# An antibody against a helix and a glycine-rich loop

How do you grip a surface that offers mostly charge and bare backbone? Our target, a bacterial DUF5615 domain-containing protein, presents a helix bearing arginines beside a loop of glycines and glutamates. An antibody Fv has to accommodate both. Nobody has measured binding here: every structure and outcome comes from computational prediction.

Here is the target: MQFLLDSCISSFAVRDLRSANYNALWIPEGGEDPGDEVIMRRALDENLILVTADKDFGELIFIYNKPHPAIIRLVDIPAKDQGKILLRLIEKHKDILEKKVIITVDRYRVRIRINE

And here is the starting Fv: VH: EVQLQQSGPELVQPGASVKISCKTSGYTFTGFAIHWVKQSHGKSLEWIGGIYTSSGKTSYKQSFKDKATLTVDKSSSTAYMELNSLTSEDSAVYYCATTAFRYWGQGTLVTVSA VL: DILLTQSPAILSVSPGERVSFSCRASQSVENRLHWFQQRINGSPRLLIEYVDLLQSGIPSRFSGSGSGTDFTLTINSVESEDIADYYCQQSKSFLTTFGSGTKLEIK

Predicted structure:
Amino acid sequence: MQFLLDSCISSFAVRDLRSANYNALWIPEGGEDPGDEVIMRRALDENLILVTADKDFGELIFIYNKPHPAIIRLVDIPAKDQGKILLRLIEKHKDILEKKVIITVDRYRVRIRINE
Amino acid sequence: EVQLQQSGPELVQPGASVKISCKTSGYTFTGFAIHWVKQSHGKSLEWIGGIYTSSGKTSYKQSFKDKATLTVDKSSSTAYMELNSLTSEDSAVYYCATTAFRYWGQGTLVTVSA
Amino acid sequence: DILLTQSPAILSVSPGERVSFSCRASQSVENRLHWFQQRINGSPRLLIEYVDLLQSGIPSRFSGSGSGTDFTLTINSVESEDIADYYCQQSKSFLTTFGSGTKLEIK
Repeated sequence: MQFLLDSCISSFAVRDLRSANYNALWIPEGGEDPGDEVIMRRALDENLILVTADKDFGELIFIYNKPHPAIIRLVDIPAKDQGKILLRLIEKHKDILEKKVIITVDRYRVRIRINE
Repeated sequence: EVQLQQSGPELVQPGASVKISCKTSGYTFTGFAIHWVKQSHGKSLEWIGGIYTSSGKTSYKQSFKDKATLTVDKSSSTAYMELNSLTSEDSAVYYCATTAFRYWGQGTLVTVSA
Repeated sequence: DILLTQSPAILSVSPGERVSFSCRASQSVENRLHWFQQRINGSPRLLIEYVDLLQSGIPSRFSGSGSGTDFTLTINSVESEDIADYYCQQSKSFLTTFGSGTKLEIK
């Protein structure tokens, strides 16, 4: 299980995932942000779980019905809490993260959409 | 075991160009980027720029934008840095490194002499 | 550019002593501060990511601490193999910078 974290995700989350021995790539470590389409294509082609706070990823998939990787969206989650929430989410939902799922997490709830 | 093997030392004239290669092996995770770093004798490390190996997108420190050109050849898993219009100020060891500077090449000495 | 100032420029200590390396940033880099070792004629080697995350294969005598603008690398009990230059590096933005370095000498 391998993760791709976009630039909206905090460095605290990167540290927390790596400290727990997860393989996590973080876009800012490669240089200037290459843009959402490049990030999405890479996650899809290489079967990475995309972690983002970007609202547009959800809208693009919904509107255009595009192929997508498994996606975890963190909405309004404080930077220091992102890693802890991710670790709990991964532990609880390991089996569905192997599917083309979209999981949206905010301060109040977890919403799961499974693409058939 | 990620390995970065750089091309050998260069002794060149002022005004010339040099192209340094950085061949990677021990397959790294996708999202792999190559960074380039300059170290003048007895000095600290200076980031030159980086390149995403999948897309070829580059980022440069402003002072190197007209000095260095970064490219990749995906089929050979090799990154390149070309330095143009060399002066004595360009004499240094040049390193390539992976994303987050986790793995480094052995360095390439460039000497620019009159 | 974010300036990283390392002090002192040279540390000279006896084997077995505890030594600390200082790195100060010109502005907050949050936890995006990393430490490297460079032995003579060698390439830089990543020791610690994100302030305190010790890398695989690095001896447990190395540790890191700090936040924001003030950071410390510590060797709890210095060994002769630790003779090297030590650099901090910030990754707050893609325009990464390295510190001026601290040379460790063993008496």

H: and L: mark the antibody's heavy and light chains, each numbered sequentially, and unprefixed residues belong to the target. The light chain faces the helix, from S11 to S19, while the heavy chain covers the loop around G30. We compare each design with the parent, the best design so far.

## L:L53→T

Compared with the parent, L:L53→T shows a large loss of predicted affinity. This CDR-L2 leucine lies against R15, R18 and S19, and with threonine the complex cannot be placed reliably. Arginine has a hydrocarbon stem beneath its charge, and the shorter, more polar threonine probably covers those stems poorly. Leucine stays.

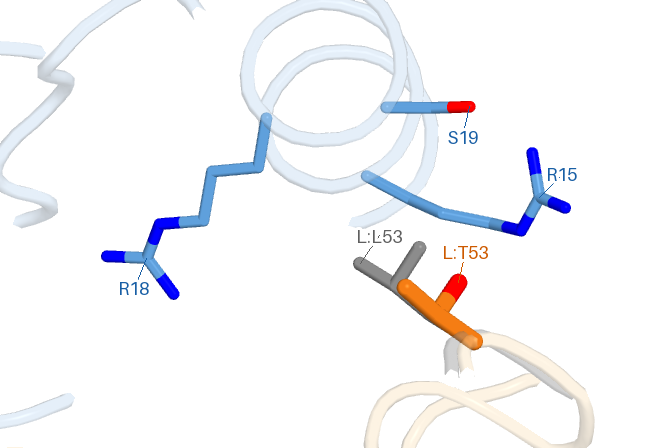
L:L53→T is overlaid on the parent's pose near R15, R18 and S19, with the old side chain gray, the new one orange and target residues blue. Throughout, dashed lines are the polar contacts of just the one model drawn; some don't hold up in repeat predictions, and the text doesn't count them.

## H:Y52→W

For H:Y52→W, the predicted call is better. In CDR-H2, the tyrosine hydrogen-bonds to the backbone of I27, G31 and E32. Tryptophan keeps the E32 bond and rests against I27, G30 and P34, while the backbone of H:G31 loses its bond to R42. A broader ring may cover this exposed loop well enough to repay the lost bonds. This becomes the parent.

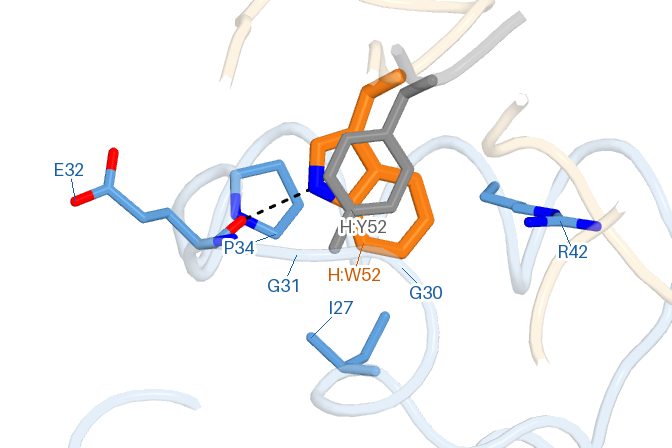
H:Y52→W is shown with I27, G30, G31, E32, P34 and R42.

## H:G31→Y + L:K92→L

The variant H:G31→Y + L:K92→L gives a predicted affinity gain. In CDR-H1, the glycine only grazes L25 and R42. With tyrosine the pose shifts, and the backbones of H:Y31 and H:A33 hydrogen-bond to those of G31 and G30. H:F32 moves from R42 onto G30, and H:H35 loses its bond to the E29 backbone.

Glycines leave their main chain accessible, so this pairing plausibly suits the loop. Position L:92, in CDR-L3, makes no lasting contact before or after, but we cannot divide the credit. Both edits go forward.

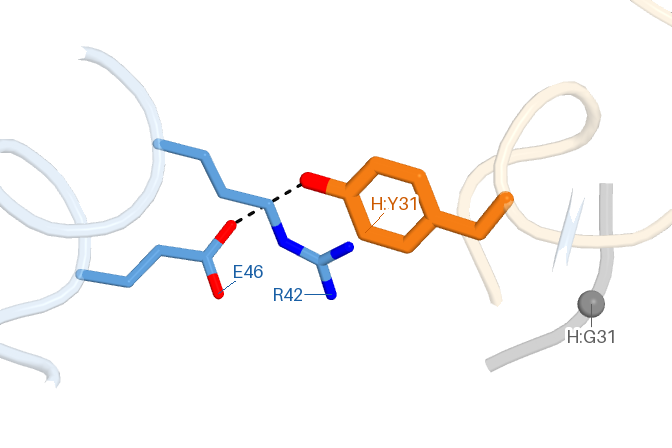
H:G31→Y appears near R42 and E46, with the old binder overlaid on the new pose.

## H:A100→R + L:L53→R

Next comes H:A100→R + L:L53→R, a large predicted regression from the parent. The CDR-H3 alanine sits against E29, and the leucine against R18 and S19. With the arginines, no dependable pose emerges. One may be too bulky for the alanine's place, and the other may repel R18. We keep neither.

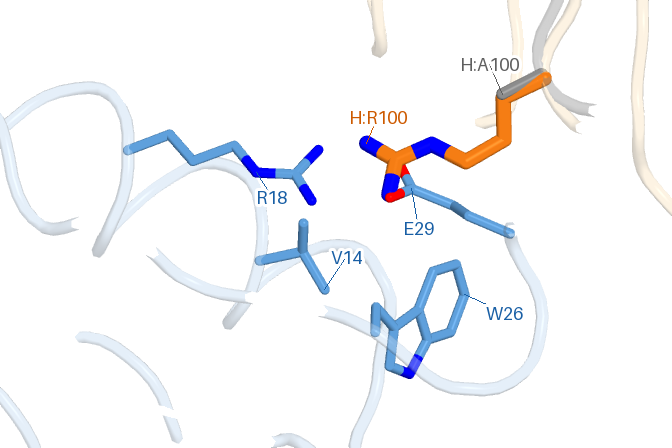
H:A100→R is overlaid on the parent's pose beside V14, R18, W26 and E29.

## H:S55→R

The effect of H:S55→R on predicted binding is a large reduction. This CDR-H2 serine hydrogen-bonds to E32, and arginine turns that into a salt bridge. That sounds attractive, but look at the surroundings. Although H:F32 gains contact with E29, H:Y31 and H:T99 lose their bonds to the loop backbone, and L:E30 leaves F12. Fitting the longer side chain seems to disturb the wider interface, so serine remains.

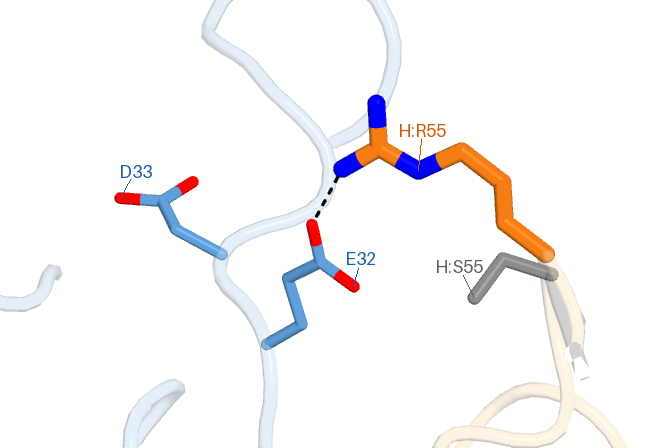
H:S55→R is shown beside E32 and D33.

## H:W52→Q + L:D52→W

Against the parent, H:W52→Q + L:D52→W shows a steep drop in predicted affinity. The heavy-chain ring covers G31 and E32, while the CDR-L2 aspartate forms a salt bridge with R15. The variant has no convincing placement. Losing either the flat ring or the complementary charge could explain that, and the parent stands.

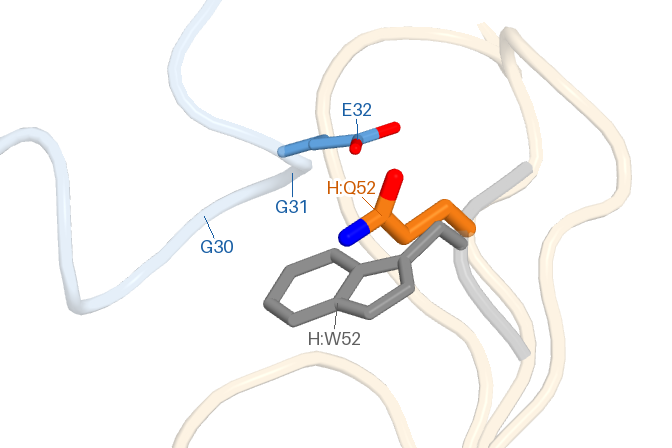
H:W52→Q is overlaid on the parent's pose at G30, G31 and E32.

## H:Y31→H + H:F32→S

For H:Y31→H + H:F32→S, the computed call is much worse. Position H:31 gives up its backbone pairing with G31 and instead hydrogen-bonds to R42 and E46. Where phenylalanine covered G30, serine finds no stable partner. H:A33 and H:T99 also release the G30 backbone, and L:N31 releases that of S11. The new polar contacts apparently cannot replace this close fit, and we drop both edits.

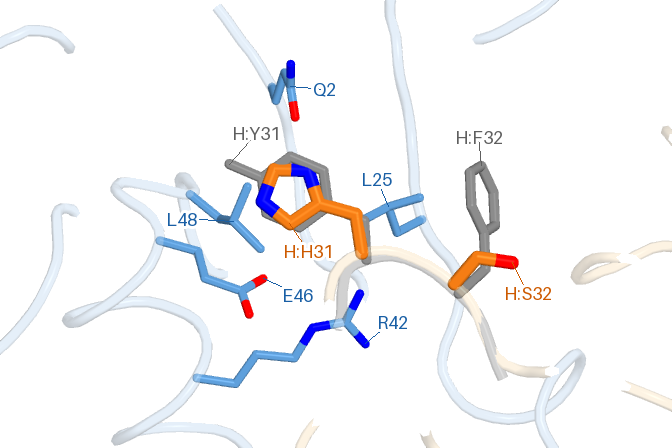
H:Y31→H + H:F32→S is shown near Q2, L25, R42, E46 and L48, with the old binder overlaid on the new pose.

## H:T30→R + L:E49→Q

The variant H:T30→R + L:E49→Q gives a predicted affinity loss. The CDR-H1 threonine hardly reaches G31, whereas arginine forms a salt bridge with D45. In the light-chain framework, glutamine removes a like-charge encounter with E29 but reduces the R18 salt bridge to a hydrogen bond.

The pose shifts: H:Y31 turns to R42 and D45, and H:Y31, H:F32 and H:A33 lose their hold on G30 and G31. That displacement, the weaker R18 contact or both may be the cost. The parent is unchanged.

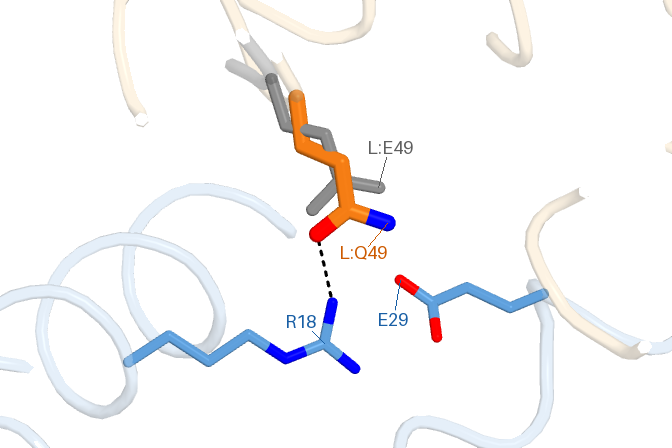
L:E49→Q is shown with R18 and E29.

## H:Y31→E + H:W52→Y

Now take H:Y31→E + H:W52→Y, a predicted improvement on the parent. Glutamate keeps the backbone bond to G31, and tyrosine covers G31 and E32 just as tryptophan did. These unchanged contacts do not explain the gain. Notice that tryptophan's earlier advantage came before the pose shifted, so it need not hold here. Both edits enter the parent.

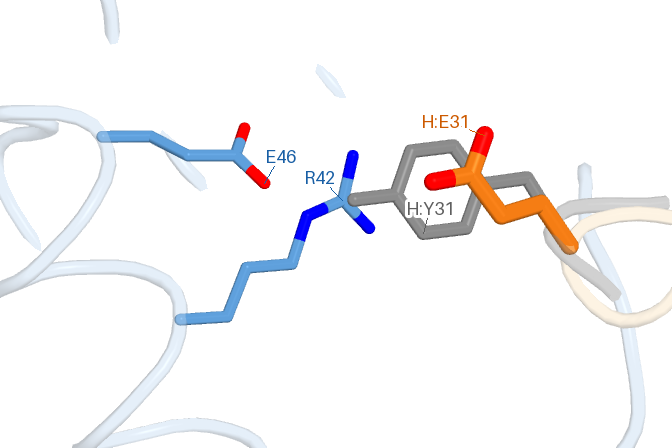
H:Y31→E is shown near R42 and E46.

## H:S54→E + L:N31→D

The modelled effect of H:S54→E + L:N31→D on binding is a sharp reduction. The CDR-H2 serine just brushes E32. The CDR-L1 asparagine hydrogen-bonds to both the side chain and backbone of S11 and nestles against F12. With both made acidic, the pose becomes uncertain. Glutamate could repel E32, and aspartate lacks the amide's hydrogen-bond donor. Neither is kept.

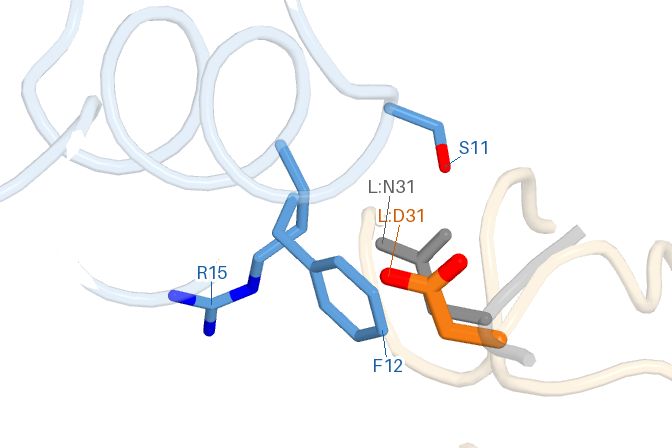
L:N31→D is overlaid on the parent's pose beside S11, F12 and R15.

## L:N31→D + L:D52→Q

Relative to the parent, L:N31→D + L:D52→Q shows a large loss of predicted affinity. The pair alters the amide that holds S11 and removes the charge that meets R15, and no reliable complex results. Moving a negative charge between these positions seems not to preserve their roles. We stay with the parent.

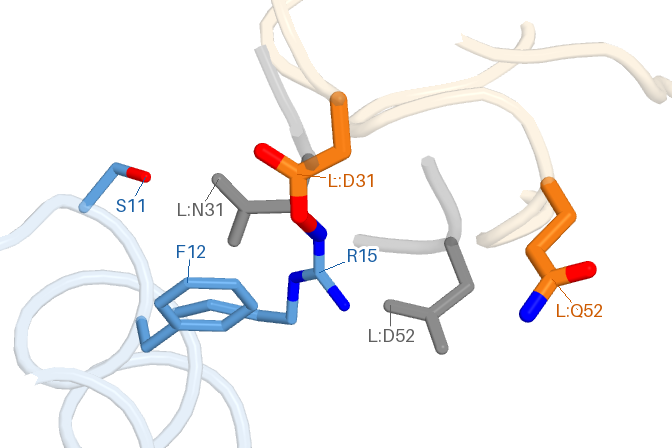
L:N31→D + L:D52→Q is shown with S11, F12 and R15.

## H:Y52→L + L:R32→Y

For H:Y52→L + L:R32→Y, the predicted call is far worse. The parent's tyrosine covers G31 and E32, and its CDR-L1 arginine lies along S11 and W26. The variant finds no settled position. Leucine lacks a flat face, and a rigid ring may fit badly where arginine could bend. Both edits are set aside.

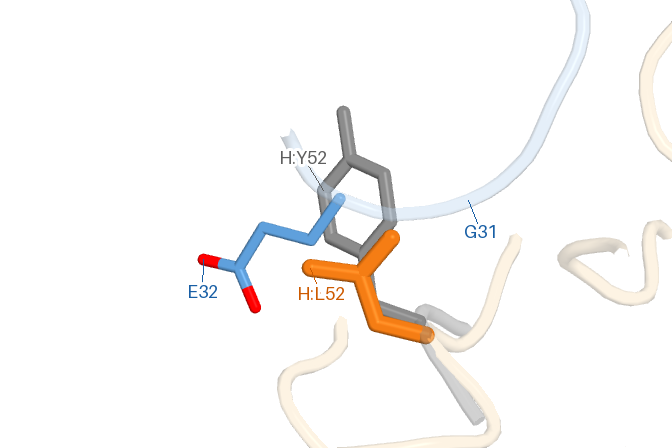
H:Y52→L is overlaid on the parent's pose beside G31 and E32.

## H:Y52→I + L:N31→Q

The variant H:Y52→I + L:N31→Q gives a heavy loss of predicted affinity. Isoleucine replaces the ring over G31 and E32 with a branched chain, while glutamine keeps the amide at S11 but adds a carbon. The pose is again unresolved. Either shape or reach could be responsible, so both parent residues remain.

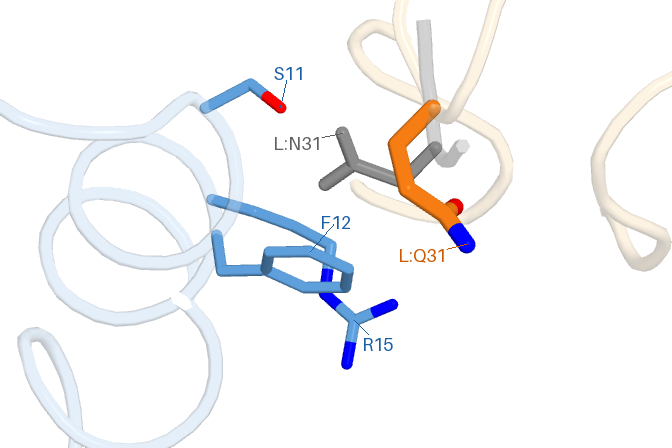
L:N31→Q is shown with S11, F12 and R15.

## H:R102→M

We turn to H:R102→M, a major predicted regression. This CDR-H3 arginine sits near the like charge of R18 but forms a salt bridge with E29. Methionine removes both the repulsion and the attraction, leaving no trustworthy pose. I infer that pairing with E29 matters more than avoiding R18. Arginine stays.

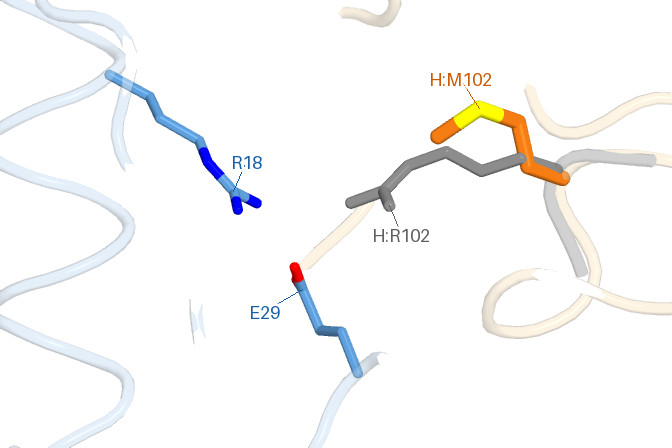
H:R102→M is overlaid on the parent's pose with R18 and E29.

## H:Y52→F + L:Y50→W

The effect of H:Y52→F + L:Y50→W on computed binding is a large reduction. In CDR-L2, L:Y50 fits against S11, V14, R15 and W26 and hydrogen-bonds to E29. The variant cannot be positioned with confidence. Tryptophan may crowd that niche and lacks the hydroxyl, which phenylalanine also removes over G31 and E32. We retain both tyrosines.

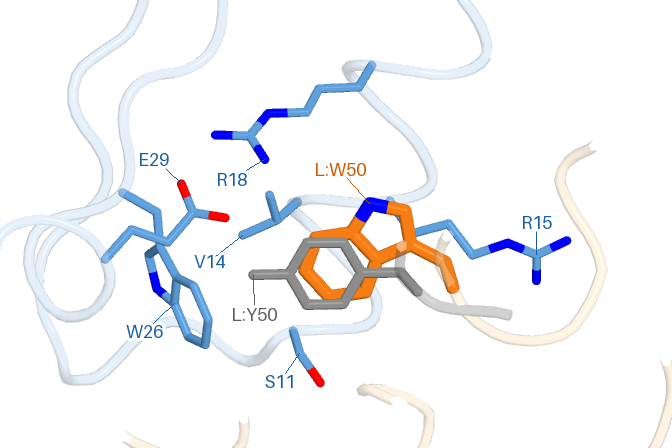
L:Y50→W is shown among S11, V14, R15, R18, W26 and E29.

## L:N31→D

Compared with the parent, L:N31→D alone shows a large loss of predicted affinity. The snug arrangement at S11 and F12 gives way to an undefined pose. Aspartate is almost the same size as asparagine, which points to the lost donor or added charge. This edit could therefore account for both earlier losses that included it, leaving its partners unjudged. Asparagine stays.

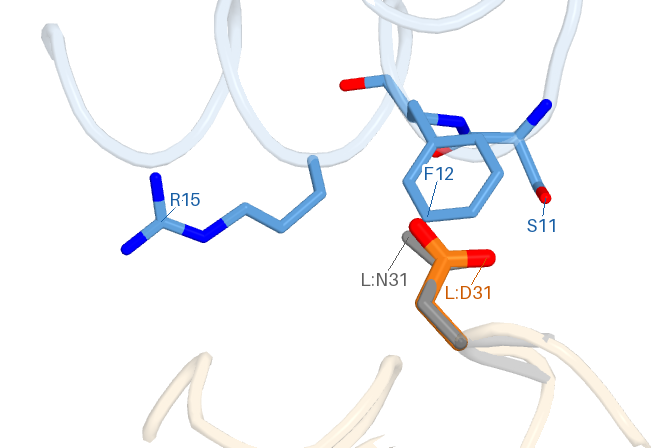
L:N31→D is overlaid on the parent's pose at S11, F12 and R15.

## What this target wants

The best design overall comes from H:Y31→E + H:W52→Y, and its sequence is: VH: EVQLQQSGPELVQPGASVKISCKTSGYTFTEFAIHWVKQSHGKSLEWIGGIYTSSGKTSYKQSFKDKATLTVDKSSSTAYMELNSLTSEDSAVYYCATTAFRYWGQGTLVTVSA VL: DILLTQSPAILSVSPGERVSFSCRASQSVENRLHWFQQRINGSPRLLIEYVDLLQSGIPSRFSGSGSGTDFTLTINSVESEDIADYYCQQSLSFLTTFGSGTKLEIK

It differs from the start only by H:G31→E and L:K92→L, yet its predicted binding is far better and its modelled interface is confident.

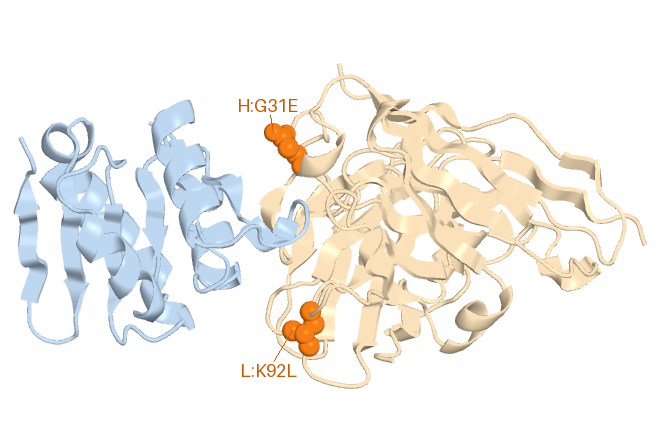
The final complex shows the target in pale blue, the binder in pale orange and side chains that differ from the start as orange spheres.

Along the helix, the predictions favor a neutral amide at L:N31 for S11 and a hydrophobic L:L53 across the arginine stems. They also favor keeping L:R32 and L:Y50 against W26, and the acids L:D52 and L:E49 opposite R15 and R18, although those were only edited in pairs.

At the loop, they favor backbone pairing from H:E31 and H:A33, supported by H:T99 and the ring of H:F32. Tyrosine or tryptophan can serve at H:52, with small residues at H:S55 and probably H:A100, and a positive H:R102 for E29.

What they disfavor is removing those polar partners, or adding contacts that draw CDR-H1 toward R42, D45 and E46. On this surface, a new salt bridge is not predicted to repay losing hold of the glycine backbone.